Nanobody design against a THUMP domain-containing protein

The surface covered by this nanobody had three parts: a histidine-bearing loop leading into a hydrophobic helix, the aromatic end of another helix, and a largely polar stretch near the C terminus. The target was a THUMP domain-containing protein from Sinomicrobium, possibly just one domain of it. All structures and binding effects here were computed, and only experiments could confirm them.

Target sequence: MLRYLKFLIRSTNQHGIHSPFVYVYVTRGLYRGRKYKGPKHRRILFRTMAYFKSKSIHIADLSDNNLCDALRKYFPGISVKPEGVSDISCYNKPLRPDEVSRFLNETIFKDDHILVLEKIHETPASEDAWQIVKKNTKVTVTVDLFYLGLVFFRKGQVREDFVIRP

Starting nanobody: QVQLQESGGGLVQAGGSLRLSCAASGSLNKDDTLGWYRQAPGKEREFVATIRENGITNYADSVKGRFTISRDNAKNTVYLQMNSLKPEDTAVYYCAVYRLTVRGGPSFDYYWGQGTQVTVSS

Computed backbone of the complex, before any changes:
């Protein structure tokens, strides 16, 4: 709760967003998205997938039955693929700085790939991992939604980090 | 396809003013977002200002109150009025157009100008 209050002070709503890419995602995808059931980080993931019309997903921990069941229910046509070849990646493992750094450095991301890191503010380690992501040279745009982080690799777009109220 | 050409850069004393223009070849769509970015030596390109078709503007904190973005849709031109210039404003200034594409999901095409040098001497 106190962590969320500190986040709110740093965050903005749609009126503080200069990027049309981020603005339209926030207003049409995040704020007006379909109501899904489950934890907030999963509901945001599903709204993100629906907005970007993702057809394939990489799931870092395939033993997550709640995620897999929800994907079958909400996205029955979705293909599960390895990292680097999917439209979107869900990093649903505990965020550790060294593991996240290795994942970013060893994976070749398509220009339009979306990496989703769950629970980026849950522990000091996850906070450190999130800072590593924001400084990685492959990363162009990040969106901090408190419950998860969105990571984009869009070439031609300047490096920018947004902190957005979910 | 949009081609962008900036003009109006130059050398100016601190406290002075410059007005940048960016002419687009071809038609701007009414939903395009127009913007200015800058890149100082040894630094990454950074956001300066944007303006949407509906007139909503956004500014980087470092330029808020000093810079004004405007657009003239009839001339396919975006302007950046820069007042109270500081040496820290020294950079190459780039014009940008963000164009929404809707096929296969929401996306944006980005068009960049070649840049114009602004040098602010102390």
């Amino acid at each position: 709760m106190l962590r969320y209050l500190k986040f709110l002070i740093r965050s903005t709503n749609q009126h503080g967003i200069h990027s049309p890419f981020v603005y339209v995602y926030v207003t049409r995808g995040l704020y007006r998205g379909r109501k899904y059931k489950g934890p907030k980080h999963r509901r945001i993931l599903f709204r993100t997938m629906a907005y970007f019309k993702s057809k394939s997903i990489h799931i870092a921990d395939l033993s997550d039955n709640n995620l897999c069941d929800a994907l079958r229910k909400y996205f029955p046509g979705i293909s599960v693929k390895p990292e680097g070849v999917s439209d979107i990646s869900c990093y649903n493992k505990p965020l550790r700085p060294d593991e996240v750094s290795r994942f970013l450095n060893e994976t070749i991301f398509k220009d339009d790939h979306i990496l989703v890191l769950e629970k980026i503010h849950e522990t000091p380690a996850s906070e450190d991992a999130w800072q590593i992501v924001k400084k990685n040279t492959k990363v162009t745009v990040t969106v901090d939604l408190f419950y998860l982080g969105l990571v984009f690799f869009r070439k031609g777009q300047v490096r920018e980090d947004f902190v957005i109220r979910p | 396809q949009v081609q962008l050409q900036e003009s109006g850069g130059g050398l100016v004393q601190a406290g002075g003013s410059l007005r940048l223009s960016c002419a687009a070849s071809g038609s701007l769509n009414k939903d395009d977002t127009l913007g200015w970015y800058r890149q100082a030596p040894g630094k990454e390109r950074e956001f300066v200002a944007t303006i949407r078709e509906n007139g909503i503007t956004n500014y980087a904190d470092s330029v808020k109150g000093r810079f004004t973005i405007s657009r003239d849709n009839a001339k396919n031109t975006v302007y950046l009025q820069m007042n109270s210039l500081k040496p820290e404003d020294t950079a190459v200034y780039y014009c940008a157009v963000y164009r929404l594409t809707v096929r296969g999901g929401p996306s944006f095409d980005y068009y960049w100008g070649q840049g114009t040098q602004v040098t602010v001497s102390s």

Numbering ran sequentially along each chain, without an antibody scheme. The nanobody's CDR1 and CDR2 faced the target around H15 to Y23, its framework touched target H18, V158 and R159, and its CDR3 reached from target P20 to Y51 and R154. In each round, a script mutated the incumbent, the best nanobody so far, and the variant was compared with it.

Round 1 changed T to G at position 33 in CDR1, N to R at position 58 in CDR2, and Y to S at position 98 in CDR3. T33 and Y98 had rested against target P20, while N58 had touched target H18 and hydrogen-bonded to the H15 backbone. The variant was predicted to bind far worse and could not be placed reliably. Stripping side chains from around the proline was a plausible cause, though the mutations could not be separated.

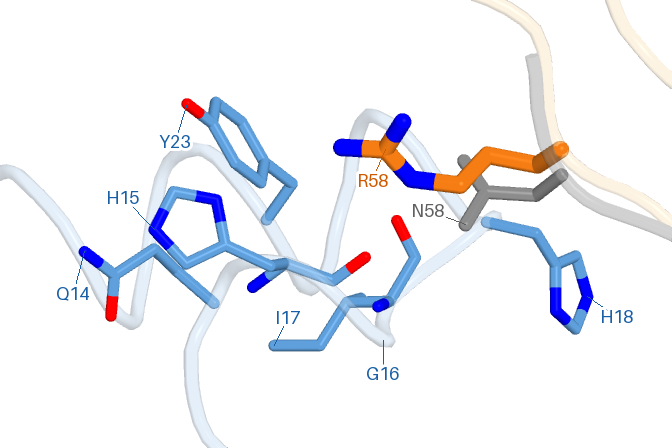
N to R at position 58, overlaid on the earlier pose near target H15 to H18, with the old side chain gray, the new one orange and target residues blue. Dashes in these pictures mark polar contacts in a single prediction; the text follows the consensus of the predictions, so the two can differ.

Round 2 altered CDR3: G to I at position 104, F to Y at position 108, and Y to G at position 110. G104 had grazed target K53, and Y110 had hydrogen-bonded to target R154 and Q157. F108 had lain against target P20, F21 and V24, its backbone bonding to R154. These mutations were expected to reduce affinity greatly. No dependable pose emerged, but a hydroxyl in a hydrophobic patch or the loss of a ring could have been costly.

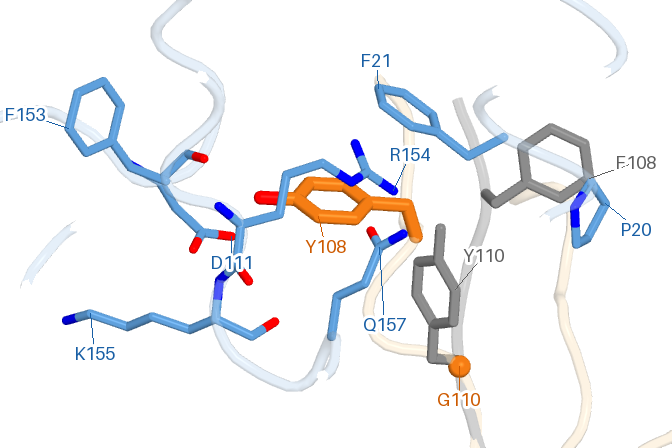
F to Y at position 108 and Y to G at position 110, overlaid on the earlier pose near target P20, F21, R154 and Q157.

Round 3 combined R to F at position 52 in CDR2, G to P at position 105 in CDR3, and Y to F at position 110. R52 had touched target Y23 and bonded to the I17 backbone, G105 had brushed target K53, and Y110 had bonded to target R154 and Q157. The variant was expected to be a stronger binder and became the incumbent. Its F52 nestled against target H18, P20 and Y23, P105 grazed the target's own F52, and F110 still touched target Q157 without the hydrogen bonds. Nanobody N58 switched its backbone partner from target H15 to I17. A ring probably suited the ring-rich patch, and proline may have stiffened CDR3, but the credit was shared.

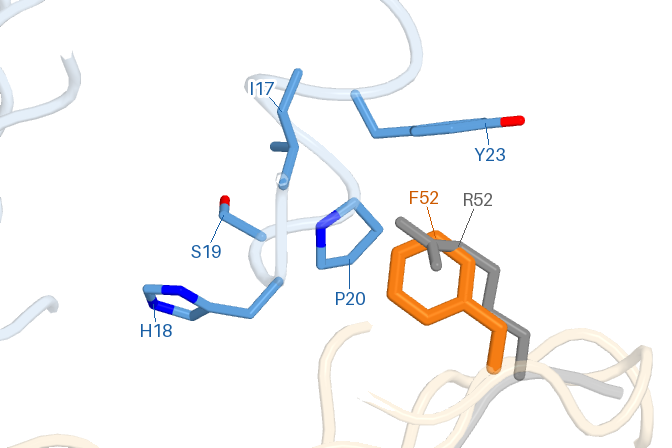
R to F at position 52 beside target H18, P20 and Y23.

Round 4 tried Y to L at position 98 and P to G at position 106 in CDR3. Y98 had contacted target P20, and P106 had leaned on target Y51 and F52. Binding was predicted to be much worse, with no trustworthy pose. Losing the tyrosine, loosening the loop with glycine, or both might have been responsible.

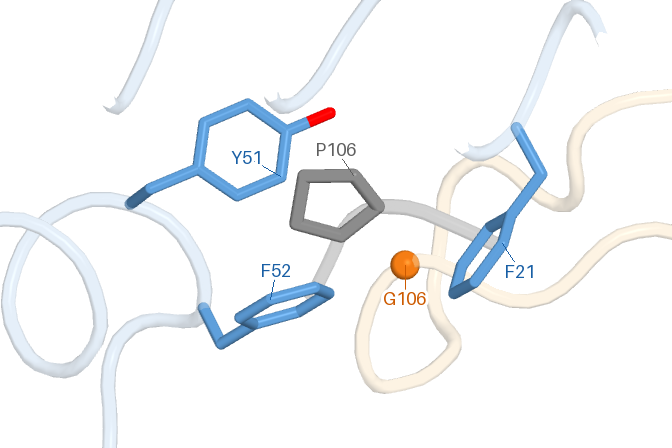
P to G at position 106, overlaid on the earlier pose near target F21, Y51 and F52.

Round 5 brought F to H at position 52, Y to F at position 98, and S to G at position 107 in CDR3. Nanobody F52 had covered target H18, P20 and Y23, Y98 had met target P20, and S107 had skimmed target R154. This was expected to be a far weaker binder. Its placement was too uncertain to show whether the more polar histidine or either other mutation was the cause.

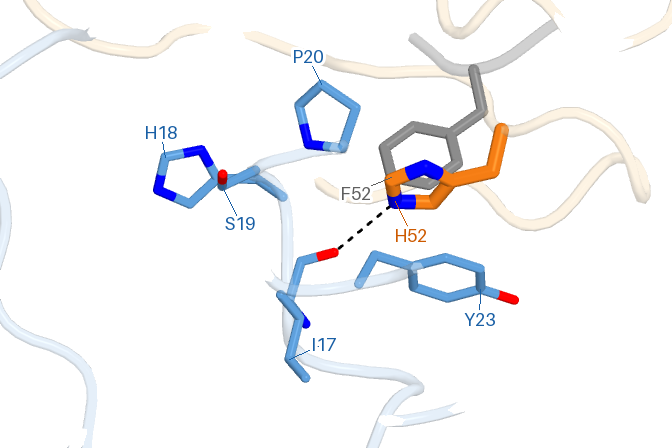
F to H at position 52 near target H18, P20 and Y23.

In round 6 the mutations were F to P at position 52, N to Q at position 58, and F to V at position 110. Nanobody F52 had lain on target H18, P20 and Y23, N58 on target H18 and the I17 backbone, and F110 on target Q157. The set was expected to reduce affinity. P52 made no lasting contact and V110 only grazed target G156, although Q58 touched target G16 and H18 and bonded to the H15 backbone. The lost aromatic packing probably outweighed anything glutamine added.

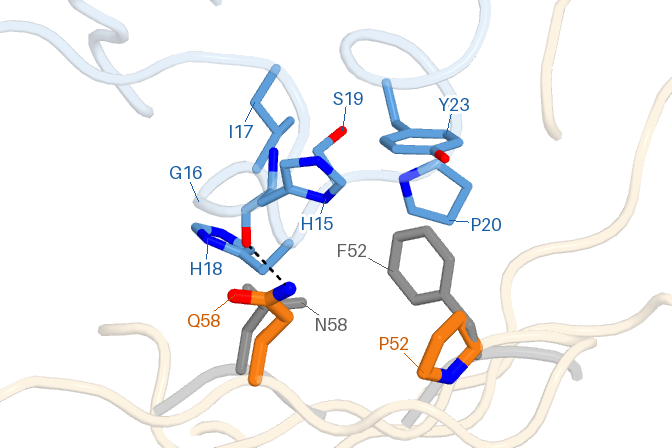
N to Q at position 58 and F to P at position 52 along target H15 to Y23.

Round 7 changed T to S at position 33, S to L at position 107, and F to S at position 108. T33 had touched target P20, S107 had brushed target R154, and F108 had covered target P20 and F21 while its backbone bonded to R154. The variant was predicted to bind far worse and had no reliable pose. Both new serines removed nonpolar surface next to the proline, a possible reason.

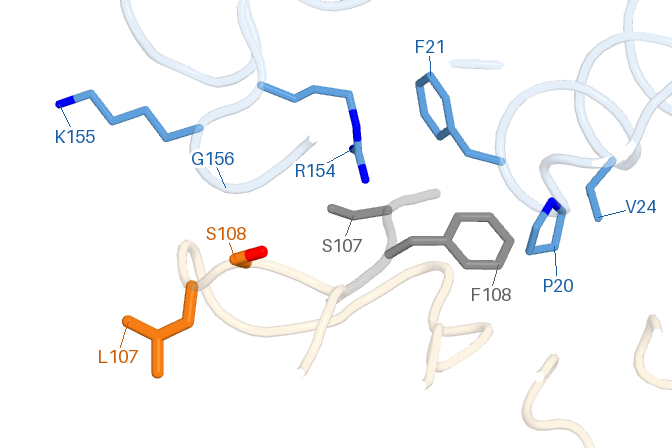
F to S at position 108 and S to L at position 107, overlaid on the earlier pose near target P20, F21 and R154.

Round 8 made one mutation, K to S at position 30 in CDR1, where the lysine had no persistent target contact. It was expected to enhance affinity and was carried forward. S30 also stayed clear of the target, but nanobody P106 gained contact with target V24, and F110 with target G156. The effect seemed indirect, perhaps a shift in the loops or less positive charge near a basic target.

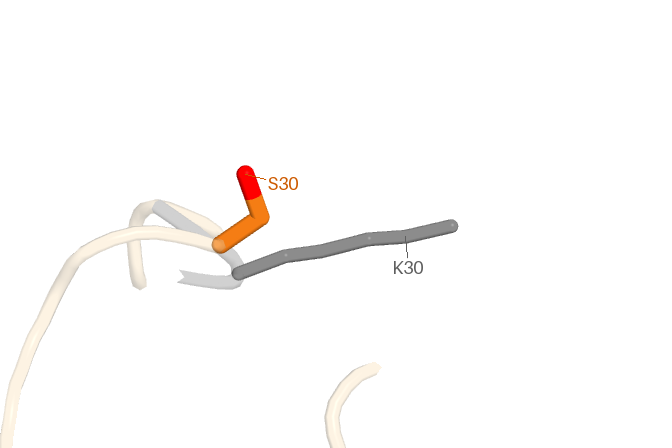
K to S at position 30, with no target residue close enough to draw.

Round 9 tested Y to F at position 98 alone, at a residue that had pressed against target P20. The result was expected to be a much weaker binder, and no convincing pose was found. Only a hydroxyl had been removed, so that group apparently mattered, though the packing contact did not explain why. This mutation could have been enough to account for round 5.

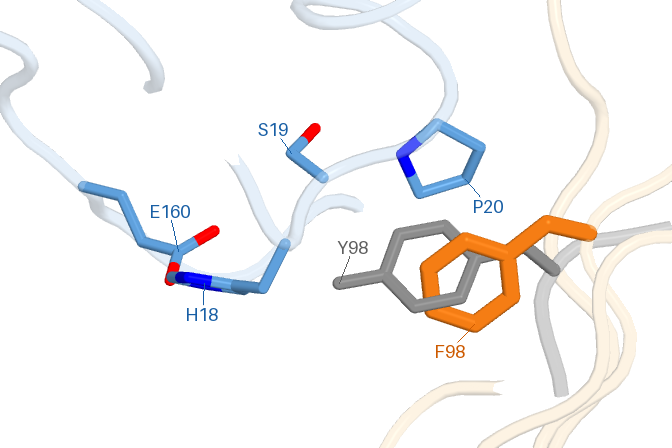
Y to F at position 98 near target H18, S19, P20 and E160.

Round 10 changed P to A at position 106, where proline had touched target V24 and Y51. The variant was predicted to bind worse. A106 kept only the Y51 contact, while nanobody P105 lost target F52 and S107 lost a hydrogen bond to target R154. In this loop, which still had glycine at position 104, proline may have held its neighbors in place.

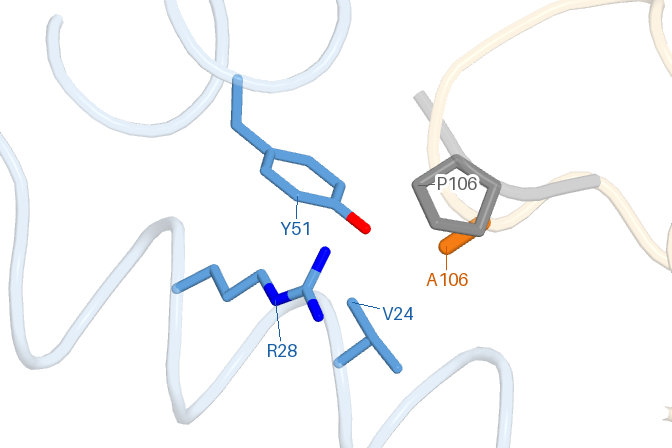
P to A at position 106 beside target V24, R28 and Y51.

Round 11 isolated F to S at position 108. The phenylalanine had sat on target P20 and F21, with a backbone bond to target R154. The mutation was expected to reduce affinity sharply and left no credible pose. Serine could in principle make the same backbone bond, so the ring's hydrophobic packing was the likely loss.

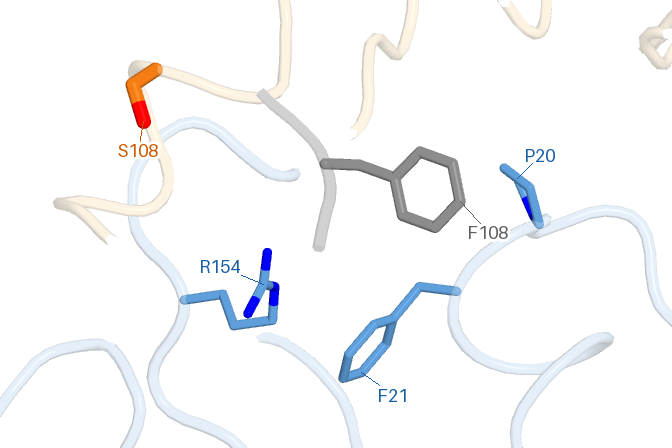
F to S at position 108, overlaid on the earlier pose near target P20, F21 and R154.

Round 12 paired G to A at position 104 with P to A at position 106. G104 had only skimmed target K53, and P106 had contacted target V24 and Y51. The pair was predicted to bind better and became the incumbent. The A104 backbone hydrogen-bonded to target K53, while A106 touched target V24 and bonded through its backbone to Y51. The only difference from round 10 was A104, which therefore earned the credit in this setting. It may have steadied the loop so that the backbone NH of A106, which proline lacks, could be used.

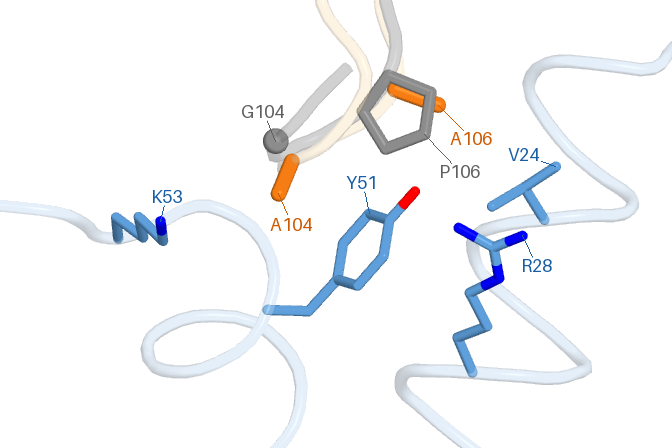
G to A at position 104 and P to A at position 106 beside target V24, R28, Y51 and K53.

Round 13 tried T to G at position 33 alone, where threonine had abutted target P20. The variant was expected to be a far weaker binder and could not be positioned with confidence. Glycine probably left a gap beside the proline or made CDR1 too flexible.

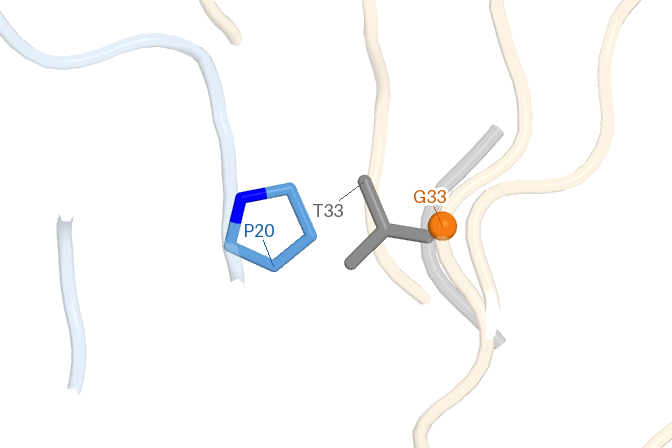
T to G at position 33, overlaid on the earlier pose near target P20.

Round 14 combined N to R at position 58, L to V at position 100 in CDR3, and S to R at position 107. N58 had touched target H18, L100 had made no stable contact, and S107 had grazed target R154. Predicted binding was far worse, with no dependable pose. Long, positive side chains may have suited this basic surface poorly, but no single mutation could be blamed.

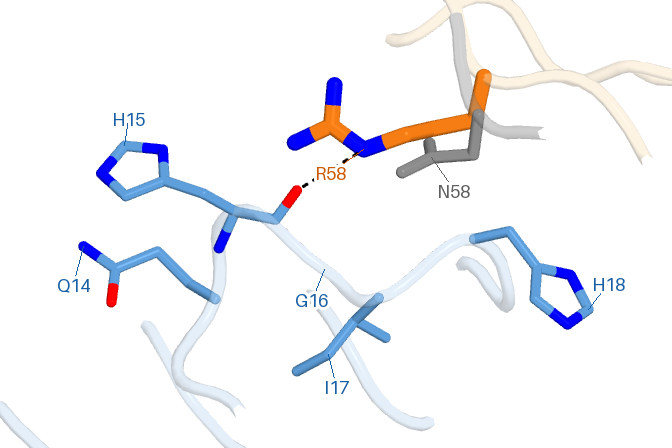
N to R at position 58 near target Q14 to H18.

Round 15 took S to R at position 107 by itself, replacing the serine that had brushed target R154. It was expected to leave affinity about the same, and the incumbent stayed. R107 had no sustained target contact and probably pointed into solvent. That shifted suspicion for round 14 toward positions 58 and 100.

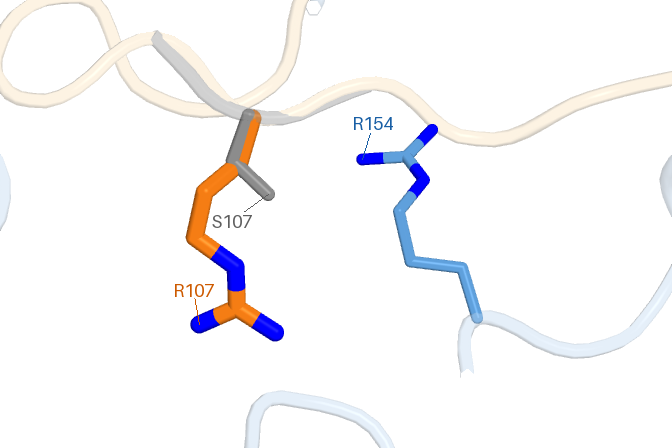
S to R at position 107 near target R154.

Round 16 joined I to N at position 56 in CDR2 with F to S at position 108. I56 had made no regular target contact, whereas F108 had covered target P20 and F21. The variant was predicted to bind much worse and lacked a reliable pose. Given round 11, losing the ring was probably sufficient, so little was learned about position 56.

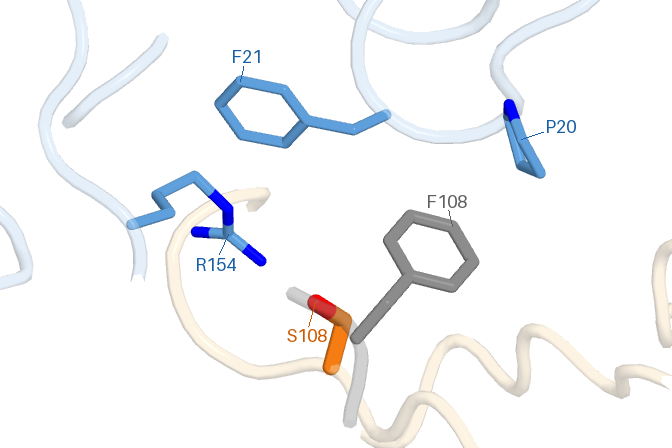
F to S at position 108 near target P20, F21 and R154.

Round 17 changed A to F at position 104, whose backbone had bonded to target K53. The variant was predicted to bind about as well and was not kept. F104 preserved that bond and added packing against target Y51 and K53, which suggested that the backbone mattered more here than side-chain size.

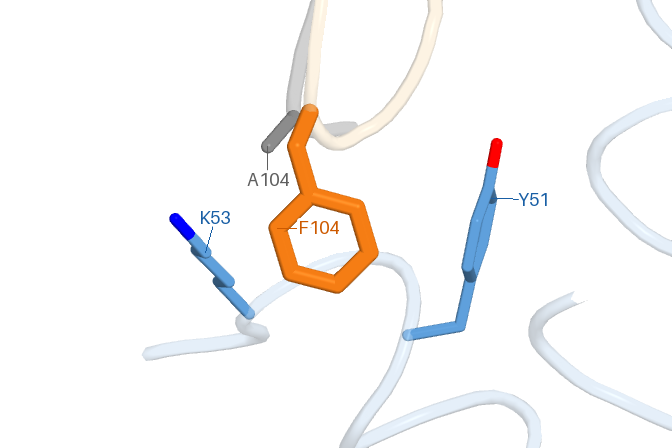
A to F at position 104 beside target Y51 and K53.

Round 18 tried S to D at position 107, where serine had made glancing contact with target R154. Affinity was expected to be essentially unchanged, so the incumbent remained. D107 formed a salt bridge with target R154, but exposed ion pairs often gain little over contact with water.

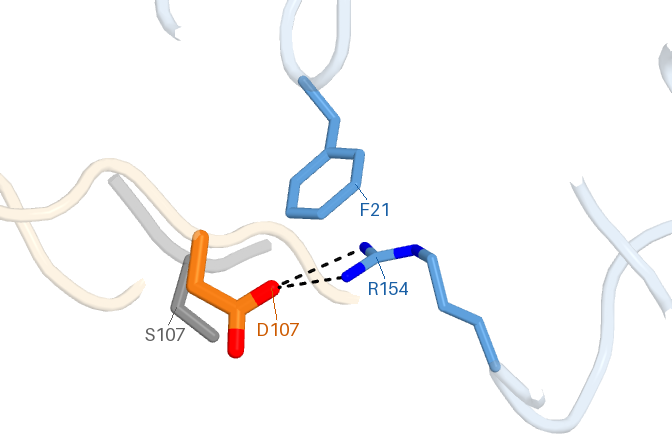
S to D at position 107 near target F21 and R154.

The best design was the round 12 incumbent, carrying S30, F52, A104, P105, A106 and F110. It was predicted to bind far better than the starting nanobody, with moderate confidence in its modelled interface.

Final nanobody: QVQLQESGGGLVQAGGSLRLSCAASGSLNSDDTLGWYRQAPGKEREFVATIFENGITNYADSVKGRFTISRDNAKNTVYLQMNSLKPEDTAVYYCAVYRLTVRAPASFDFYWGQGTQVTVSS

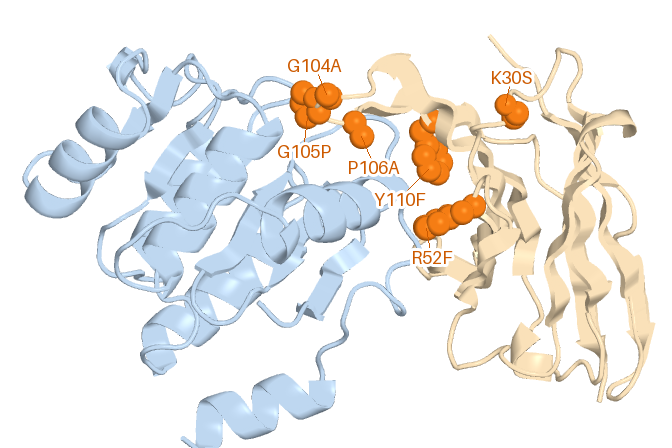
The final complex, with the target pale blue, the nanobody pale orange and side chains that differ from the start as orange spheres.

Above all, the predictions favored enclosing target P20 with nanobody T33, Y98 and F108, the last also covering target F21. They favored threonine over glycine at position 33, tyrosine with its hydroxyl at 98, and a hydrophobic ring at 108. Phenylalanine at 52 appeared to suit target H18, P20 and Y23, though it was never tested alone. Nanobody F47, T50 and N58 held target H18, and framework Y37, E44, R45 and W112 met target G156 to E160. Of these, only position 58 was varied.

Near target V24 and Y51 to K53, the predictions favored a loop able to make backbone hydrogen bonds, with alanine or phenylalanine at nanobody position 104, followed by P105 and A106. They also preferred serine to lysine at position 30, while either charge at 107 made little difference. The mutations to avoid were those that trimmed the side chains around target P20, alanine at 106 while 104 remained glycine, and, less certainly, arginine at 58.